# A nanobody against the sheet face of an HPr family protein

The surface covered by this nanobody was mostly β-sheet, with tyrosines, isoleucines and leucines along the strands and charged side chains around them. It belonged to an HPr family phosphocarrier protein from Bacillaceae. All structures and binding outcomes here were computed rather than measured, so they may be mistaken.

Target sequence: MYEIISSDIKIDKKLSVQQMMALYQEVSSFDGNVYFLFKHKIIDAAKLSKLVSFMLTIEERTSIKVIIEGKKVQKMVSTVTKYCGGKLQKNYKLYMNPKDTIQI

Starting nanobody: EVQLVESGGGLVQPGGSLRLSCAASGFTVGKSYLSWVRQAPGKGLEWIGRIGPDGKTEYNPSLKSLVTISRDNSKNTLYLQMNSLRAEDTATYYCAKDVFFSLSSRPNRNGDPYWGQGTTVTVSS

Modelled complex:
């Protein structure tokens, strides 16, 4: 089922370069889109330079929003939460039953 | 540089109508996917709808009868018309570029997503 979700995740500790690379690899293989949002800055987590820059500017214990669009989004939420070393604070569903196309 | 600036928010009475604007710079509105998203106080993000480059719109089914998304390419501006407003429509409203690509299957990887500053709507008597 295609879904769009938004999750609030607290970043416990800064990720190492190896952890950022591992997260990037998971996101890049995901059949869908993963975005990180903090305040008014949003990045496509499948772009390594954007992911690294975003994670380096985020202070420890900062809550970010992760927007995930695609199929099997709950698995991706778990993956992001694992790498950030934090806890899932809130998980919101924005779009429960989208069509596979936008065409009308 | 890409910028998205929302405006048109404010205090409105229940049952009223309001049109929000999203002024875009640094890209062409008519060539992009643009969405409206809102966040009520203490709540999560709620997707309202989207307009694509072909001008076709798609809406959150729960809001479809209350909202209309349009654009004016000559002013490079996106609009959200809201009718029959209720207290639960109190929220900060954002426009977003190249987020929520549903199933055009491969989003344009050359484009970066952008998120607006937001405009606040309060529905109260």

Numbering runs sequentially along each chain and follows no antibody scheme. At the start, the binder's CDR3 stretched from target Tyr2 and Glu69, across Tyr35 and Ile42, to Asp44, Lys47 and Lys50. Binder framework residues Leu45, Trp47 and Trp115 added packing alongside it. Each step was compared with the parent sequence, meaning the best design up to that point.

## CDR3 near target Asp44 and Tyr2

Swapping in R109S gave a weaker predicted binder. Binder Arg109 had formed a salt bridge with target Asp44 and a backbone hydrogen bond with target Lys47, whereas the short, neutral serine held no lasting contact. The pose shifted, and backbone bonds from binder Phe101 to target Glu69 and from binder Gly111 to target Lys47 also went, suggesting that arginine helped position the loop.

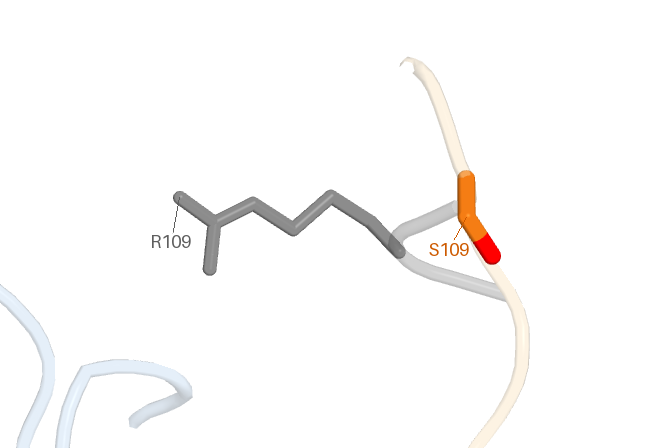
R109S, with the old binder laid onto the new pose, the old side chain gray and the new one orange; target residues, blue in close-ups, are too distant to appear here. These views use one predicted model apiece and draw its polar contacts as dashes; some don't hold up in repeat predictions, and the text doesn't count them.

The pair V99G and L103G was flagged as probably far looser than the parent sequence. Binder Val99 had rested against target Tyr35 and Ile42, and binder Leu103 against target Tyr2. With two glycines, the binder could not be placed reliably. Lost packing and a floppier backbone were both plausible causes, and neither swap could be blamed alone.

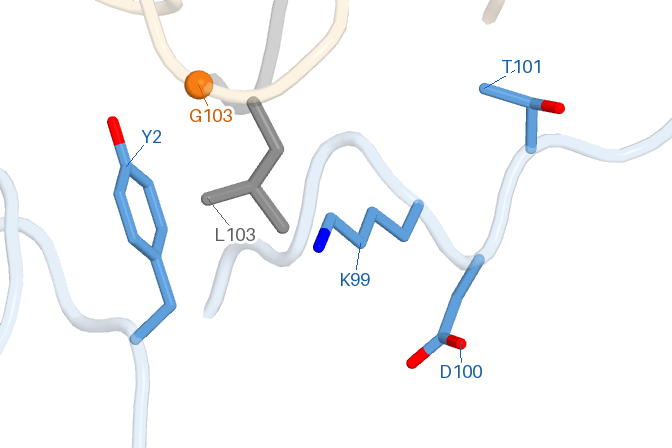
L103G, with target Tyr2, Lys99, Asp100 and Thr101.

Variant L103D was annotated as affinity-enhancing in the prediction and became the parent sequence. Leucine had packed against target Tyr2, which aspartate only grazed, and binder Ser102 lost its backbone hydrogen bond to target Glu69. These losses did not explain the gain, though a charged side chain may have suited a partly exposed position.

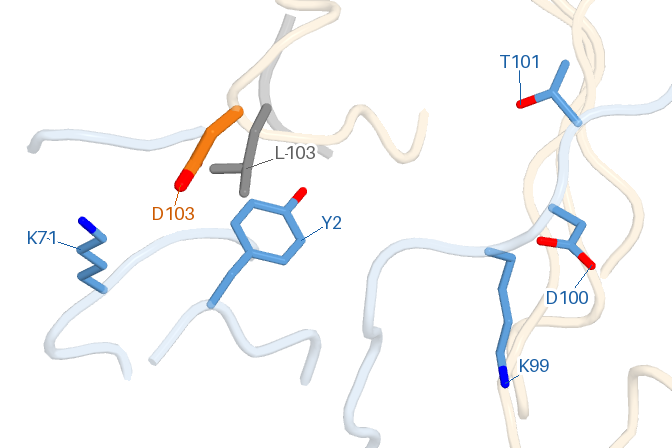
L103D, with target Tyr2, Lys71, Lys99, Asp100 and Thr101.

With R109D swapped in, the binder ended up much weaker in the model. In the new parent sequence, Arg109 hydrogen-bonded to target Asn33 and the backbone of target Gly32, besides holding Asp44 and Lys47. The variant had no trustworthy pose. A negative charge facing target Asp44 probably turned attraction into repulsion.

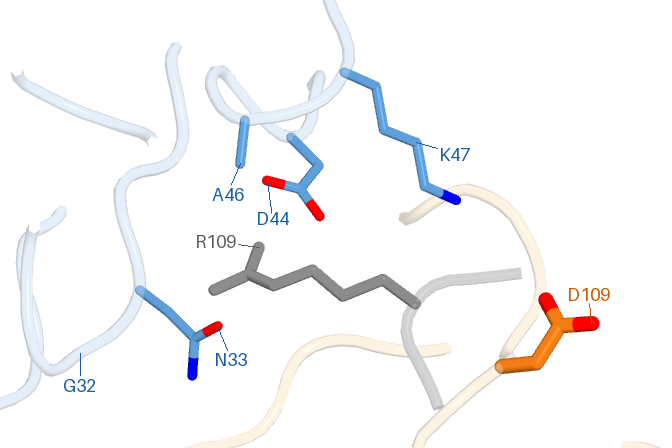
R109D, with target Gly32, Asn33, Asp44, Ala46 and Lys47.

## In and around the Tyr35 and Ile42 patch of the target

D98F was flagged as likely to bind far more loosely. Binder Asp98 had only brushed target Tyr35, while phenylalanine packed against Tyr35, Ile42 and Ile67. However, the pose moved: binder Val99 came off target Tyr35, binder Phe100 came off target Ile67, and binder Arg109 lost its backbone bond to target Lys47. The ring seemed to compete for a surface its neighbours already used.

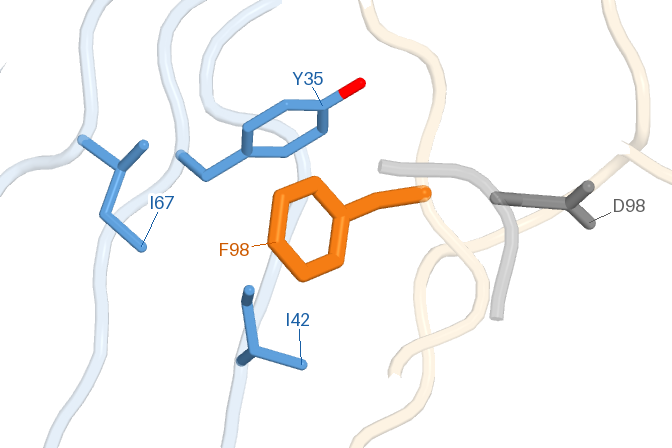
D98F, with target Tyr35, Ile42 and Ile67.

The variant carrying S102W and P113I was predicted to be strongly affinity-lowering. Binder Ser102 had made only glancing contact with target Tyr2, but binder Pro113 had sat against target Tyr35, Ile42, Ile43 and Asp44. No dependable complex emerged. Either the bulk of tryptophan or the loss of proline's backbone constraint could have disrupted the fit.

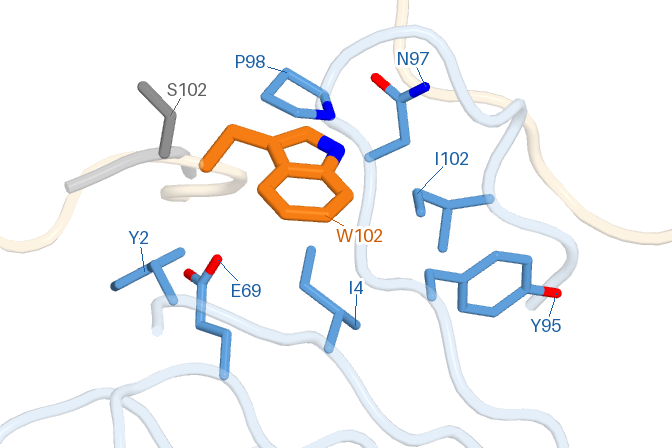
S102W, with target residues including Tyr2, Ile4, Glu69 and Tyr95.

Swapping in T57R and R109D together left a much weaker predicted binder. Thr57, in the binder's CDR2, had no stable target contact to lose, whereas Arg109 had held the polar cluster around target Asp44. The binding geometry became uncertain, as it had with R109D alone, so the arginine in CDR2 offered no evident rescue.

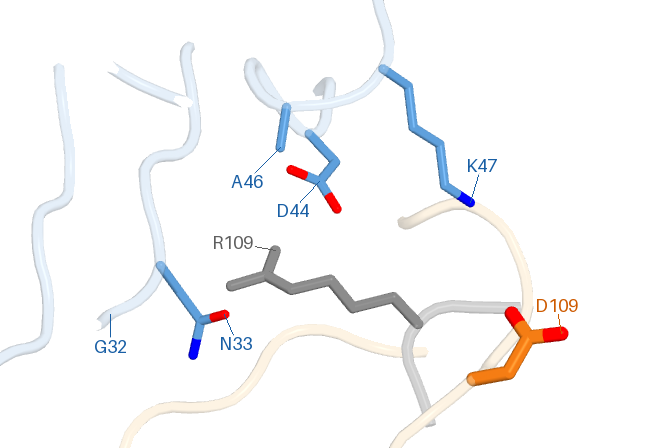
The R109D swap of this pair, with target Gly32, Asn33, Asp44, Ala46 and Lys47.

P113Y was marked as probably far looser than the parent sequence. Proline had fitted against target Tyr35 and the strand from Ile42 to Asp44, and tyrosine left the model without a convincing placement. This single swap suggested that the site needed a compact, rigid residue, which also fitted the earlier pair containing P113I.

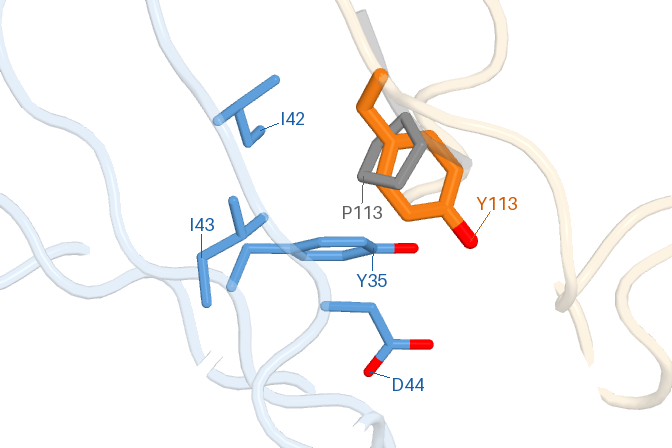
P113Y, with target Tyr35, Ile42, Ile43 and Asp44.

## The middle of CDR3 and its aromatic flanks

The combination of D103G and R106K was annotated as lowering predicted affinity. Binder Gly103 made a backbone hydrogen bond to target Tyr2, which aspartate had only skimmed, and binder Lys106 brushed target Asn33 where arginine had lacked a regular partner. Binder Trp47 gained packing against target Leu94, but binder Arg109 lost its bonds to target Gly32 and Lys47. Those losses may have outweighed the gains.

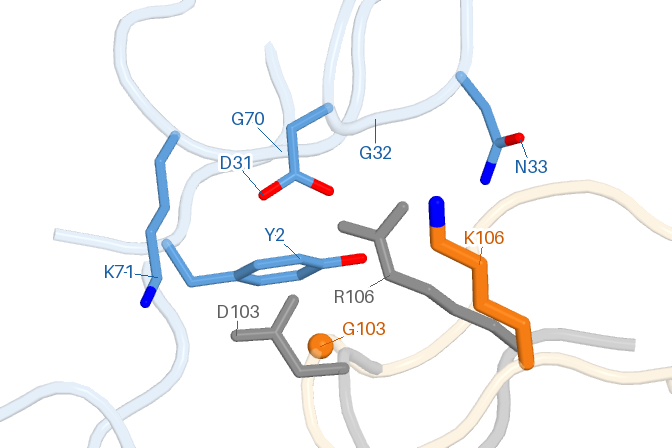
R106K and D103G, with target Tyr2, Asp31, Gly32, Asn33, Gly70 and Lys71.

Once F100Y was swapped in, the computed binding ended up far weaker. Binder Phe100 had lain on target Ile4 and Ile67, with a backbone hydrogen bond to Glu69. Tyrosine instead made a backbone bond to target Tyr35 in a shifted pose, while binder Phe101 moved onto target Ile4 and lost its own bond to Glu69. The added hydroxyl was probably hard to accommodate against two isoleucines, whose side chains cannot hydrogen-bond.

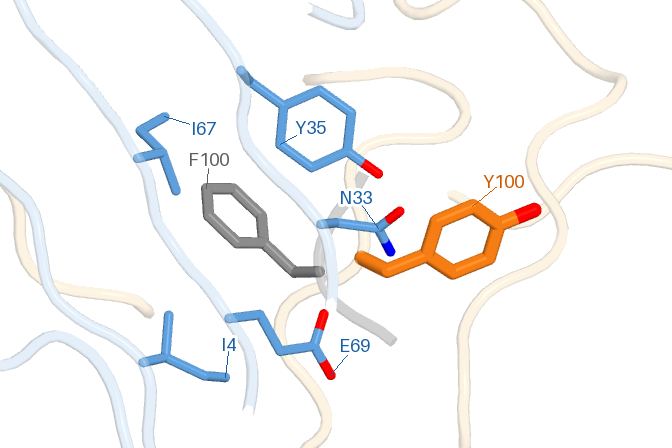
F100Y, with target Ile4, Asn33, Tyr35, Ile67 and Glu69.

Y114W was flagged as probably looser than the parent sequence. At this position near the end of the binder's CDR3, both rings made only marginal contact with target Ile42, so the contacts left the decline unexplained.

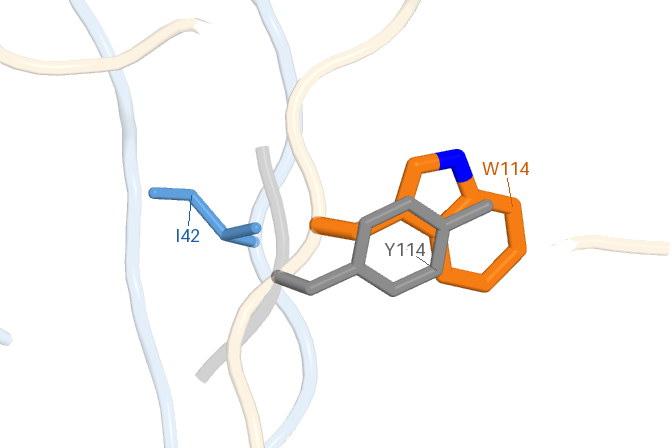
Y114W, with target Ile42.

The variant with D103G and R106F was computed to be sharply affinity-lowering. Binder Gly103 lightly touched target Asn33 and Glu69 as well as Tyr2, and binder Phe106 stayed as unengaged as the arginine it replaced. Binder Ser102 even regained its backbone bond to target Glu69, so the contacts gave no clear cause. Every variant with Gly103 had fared worse, hinting at excess flexibility, but each had carried a second swap.

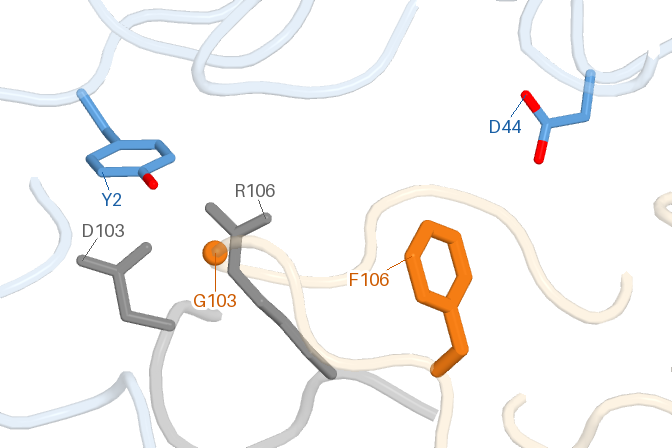
R106F and D103G, with the old binder laid onto the new pose and target Tyr2 and Asp44 drawn.

## The polar rim and the binder's CDR2

Swapping in D112G produced a much weaker binder by prediction. Binder Asp112 had formed salt bridges with target Lys47 and Lys50, and with glycine there was no reliable docking arrangement. Removing the carboxylate probably cost that attraction while also loosening the backbone.

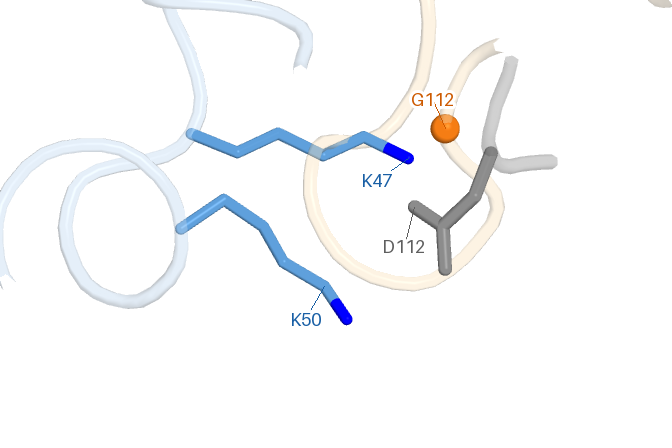
D112G, with the variant laid onto the earlier design's pose and target Lys47 and Lys50 drawn.

T57S with D98E was flagged as probably much looser. Binder position 57 remained without a settled contact, and binder Glu98 grazed target Tyr35 just as aspartate had. Even so, the pose shifted and binder Arg109 lost its backbone bond to target Lys47. D98F had done both of those things too, so position 98 may have had little room for a longer side chain, although this step did not isolate it.

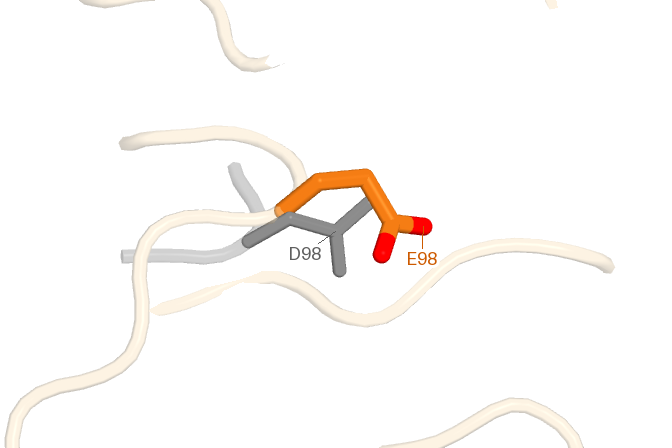
D98E, with no target residue near enough to be drawn.

The double variant F101Y and S102Y was annotated as affinity-lowering in the model. Binder Tyr101 kept the backbone bond to target Glu69. Where serine had just reached target Tyr2, binder Tyr102 packed against target Tyr2, Asp31, Gly32, Glu69 and Gly70, and hydrogen-bonded to Asp31 and Glu69. Binder Val99 also gained packing on target Ile42. Yet the pose moved, and binder Arg109 and Gly111 both lost their backbone bonds to target Lys47. One side of the loop apparently gained at the other's expense.

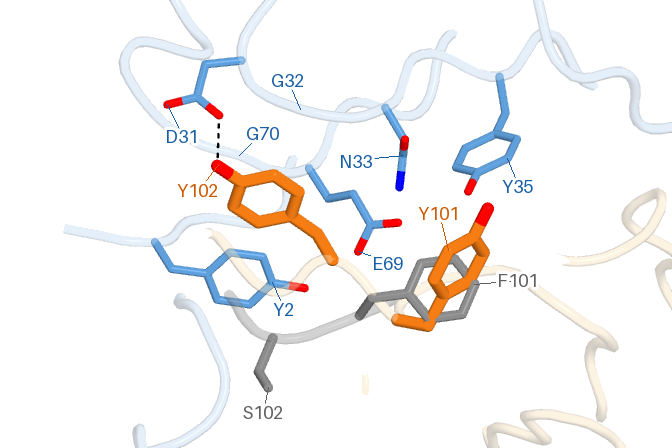
S102Y and F101Y, with the old binder laid onto the new pose and target residues including Tyr2, Asp31, Gly32 and Glu69.

With K56Y and D112Q swapped in, the binder was expected to be far weaker. Binder position 56 did not engage the target before or after. Binder Gln112 merely skimmed target Ile42, Lys47 and Lys50, replacing aspartate's salt bridges. The bridge from binder Arg109 to target Asp44 also went, along with the backbone bond from binder Gly111 to target Lys47. Taken with D112G, this suggested that charge mattered at position 112.

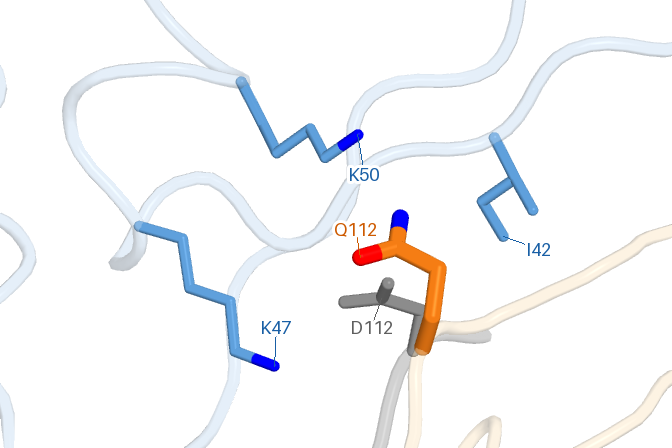
D112Q, with target Ile42, Lys47 and Lys50.

T57A was flagged as probably indistinguishable from the parent sequence and was not carried forward. Neither threonine nor alanine made a persistent target contact from this CDR2 position. Binder Arg106 picked up a hydrogen bond to target Asn33, without apparent benefit.

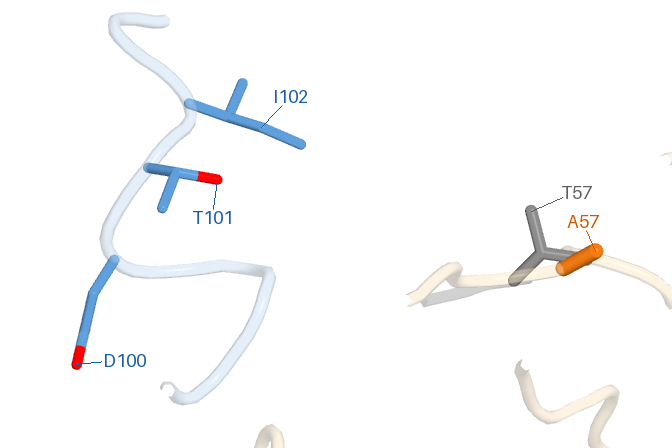
T57A, with target Asp100, Thr101 and Ile102.

## CDR3 beside target Lys47

The variant combining F100L and G111P was annotated as greatly lowering predicted affinity. Binder Phe100 had covered target Ile4 and Ile67, and binder Gly111 had made a backbone bond to target Lys47. The variant could not be positioned with confidence. Leucine may have filled the ring's place poorly, or proline may have imposed an unsuitable backbone shape.

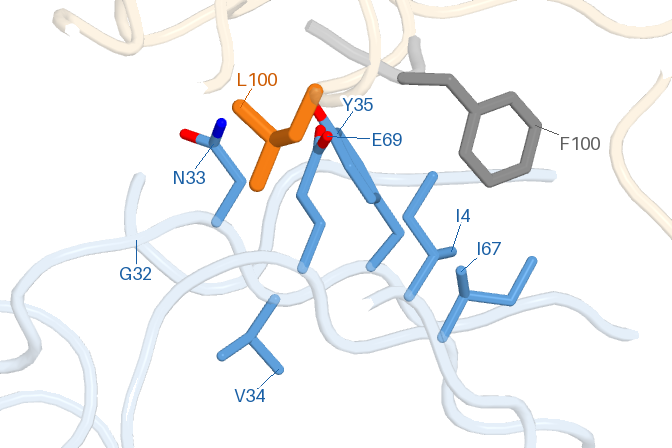
F100L, with the variant laid onto the earlier design's pose and target residues including Ile4, Tyr35, Ile67 and Glu69.

Swapping in Y59R and G111L gave a stronger predicted binder, which became the parent sequence. Binder position 59, in CDR2, had no consistent contact with either side chain. Binder Leu111 kept glycine's backbone bond to target Lys47 and added packing against target Asn33, Tyr35 and Asp44. Binder Asp98 gained a backbone bond to target Tyr35, and binder Val99 gained packing on target Ile42 and Ile67. Meanwhile, binder Arg109 let go of target Gly32, Asp44 and Lys47. Leucine plausibly took over part of that arginine's role, though neither swap was tested alone.

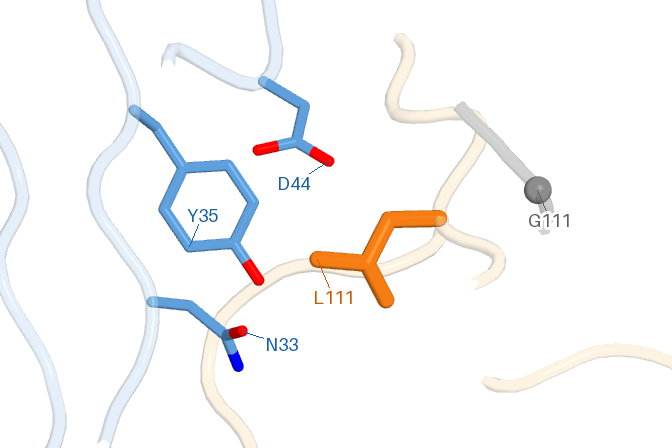
G111L, with the old binder laid onto the new pose and target Asn33, Tyr35 and Asp44 drawn.

## The whole interface

The best design carried Y59R, L103D and G111L. It was predicted to bind far better than the starting nanobody, and its interface was modelled with confidence.

Final sequence: EVQLVESGGGLVQPGGSLRLSCAASGFTVGKSYLSWVRQAPGKGLEWIGRIGPDGKTERNPSLKSLVTISRDNSKNTLYLQMNSLRAEDTATYYCAKDVFFSDSSRPNRNLDPYWGQGTTVTVSS

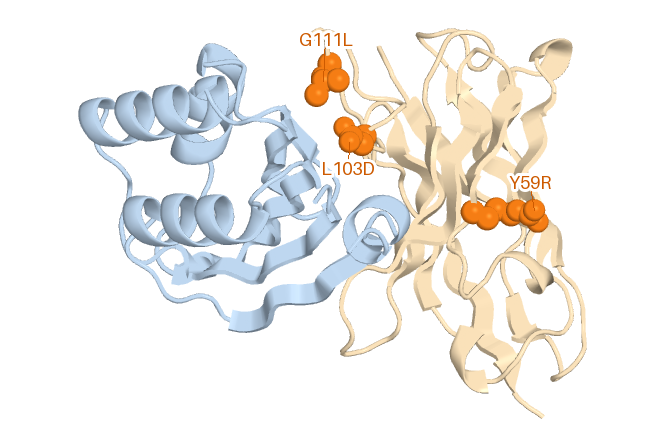
The whole final complex, with the target pale blue, the binder pale orange and the side chains that differ from the start as orange spheres.

The predictions favored close hydrophobic coverage of the target's sheet. Binder Val99, Leu111 and Pro113 gathered around target Tyr35, and binder Phe100 covered target Ile4, Ile67 and Leu94. Framework Leu45, Trp47 and Trp115 extended the binder's packing surface, although they were never varied. Backbone hydrogen bonds tied binder Phe100 and Phe101 to target Glu69, and binder Leu111 to target Lys47.

At the rim, they favored aspartate over leucine at binder position 103. Binder Arg106 finished in a salt bridge with target Asp31, though close to the like charge of target Lys71. Binder Arg109 and Asp112 outperformed every replacement tried while position 111 was glycine, but neither was among the final design's main contacts, so their value may have depended on the loop's arrangement.

The changes to avoid were extra bulk at binder positions 98 and 113, a hydroxyl on Phe100, tryptophan at 114, a negative charge facing target Asp44, and probably new glycines in CDR3. Overall, the predictions favored aliphatic side chains and a plain phenyl ring on the sheet, complementary charges around it, and added packing that left the backbone anchored at both target Glu69 and Lys47.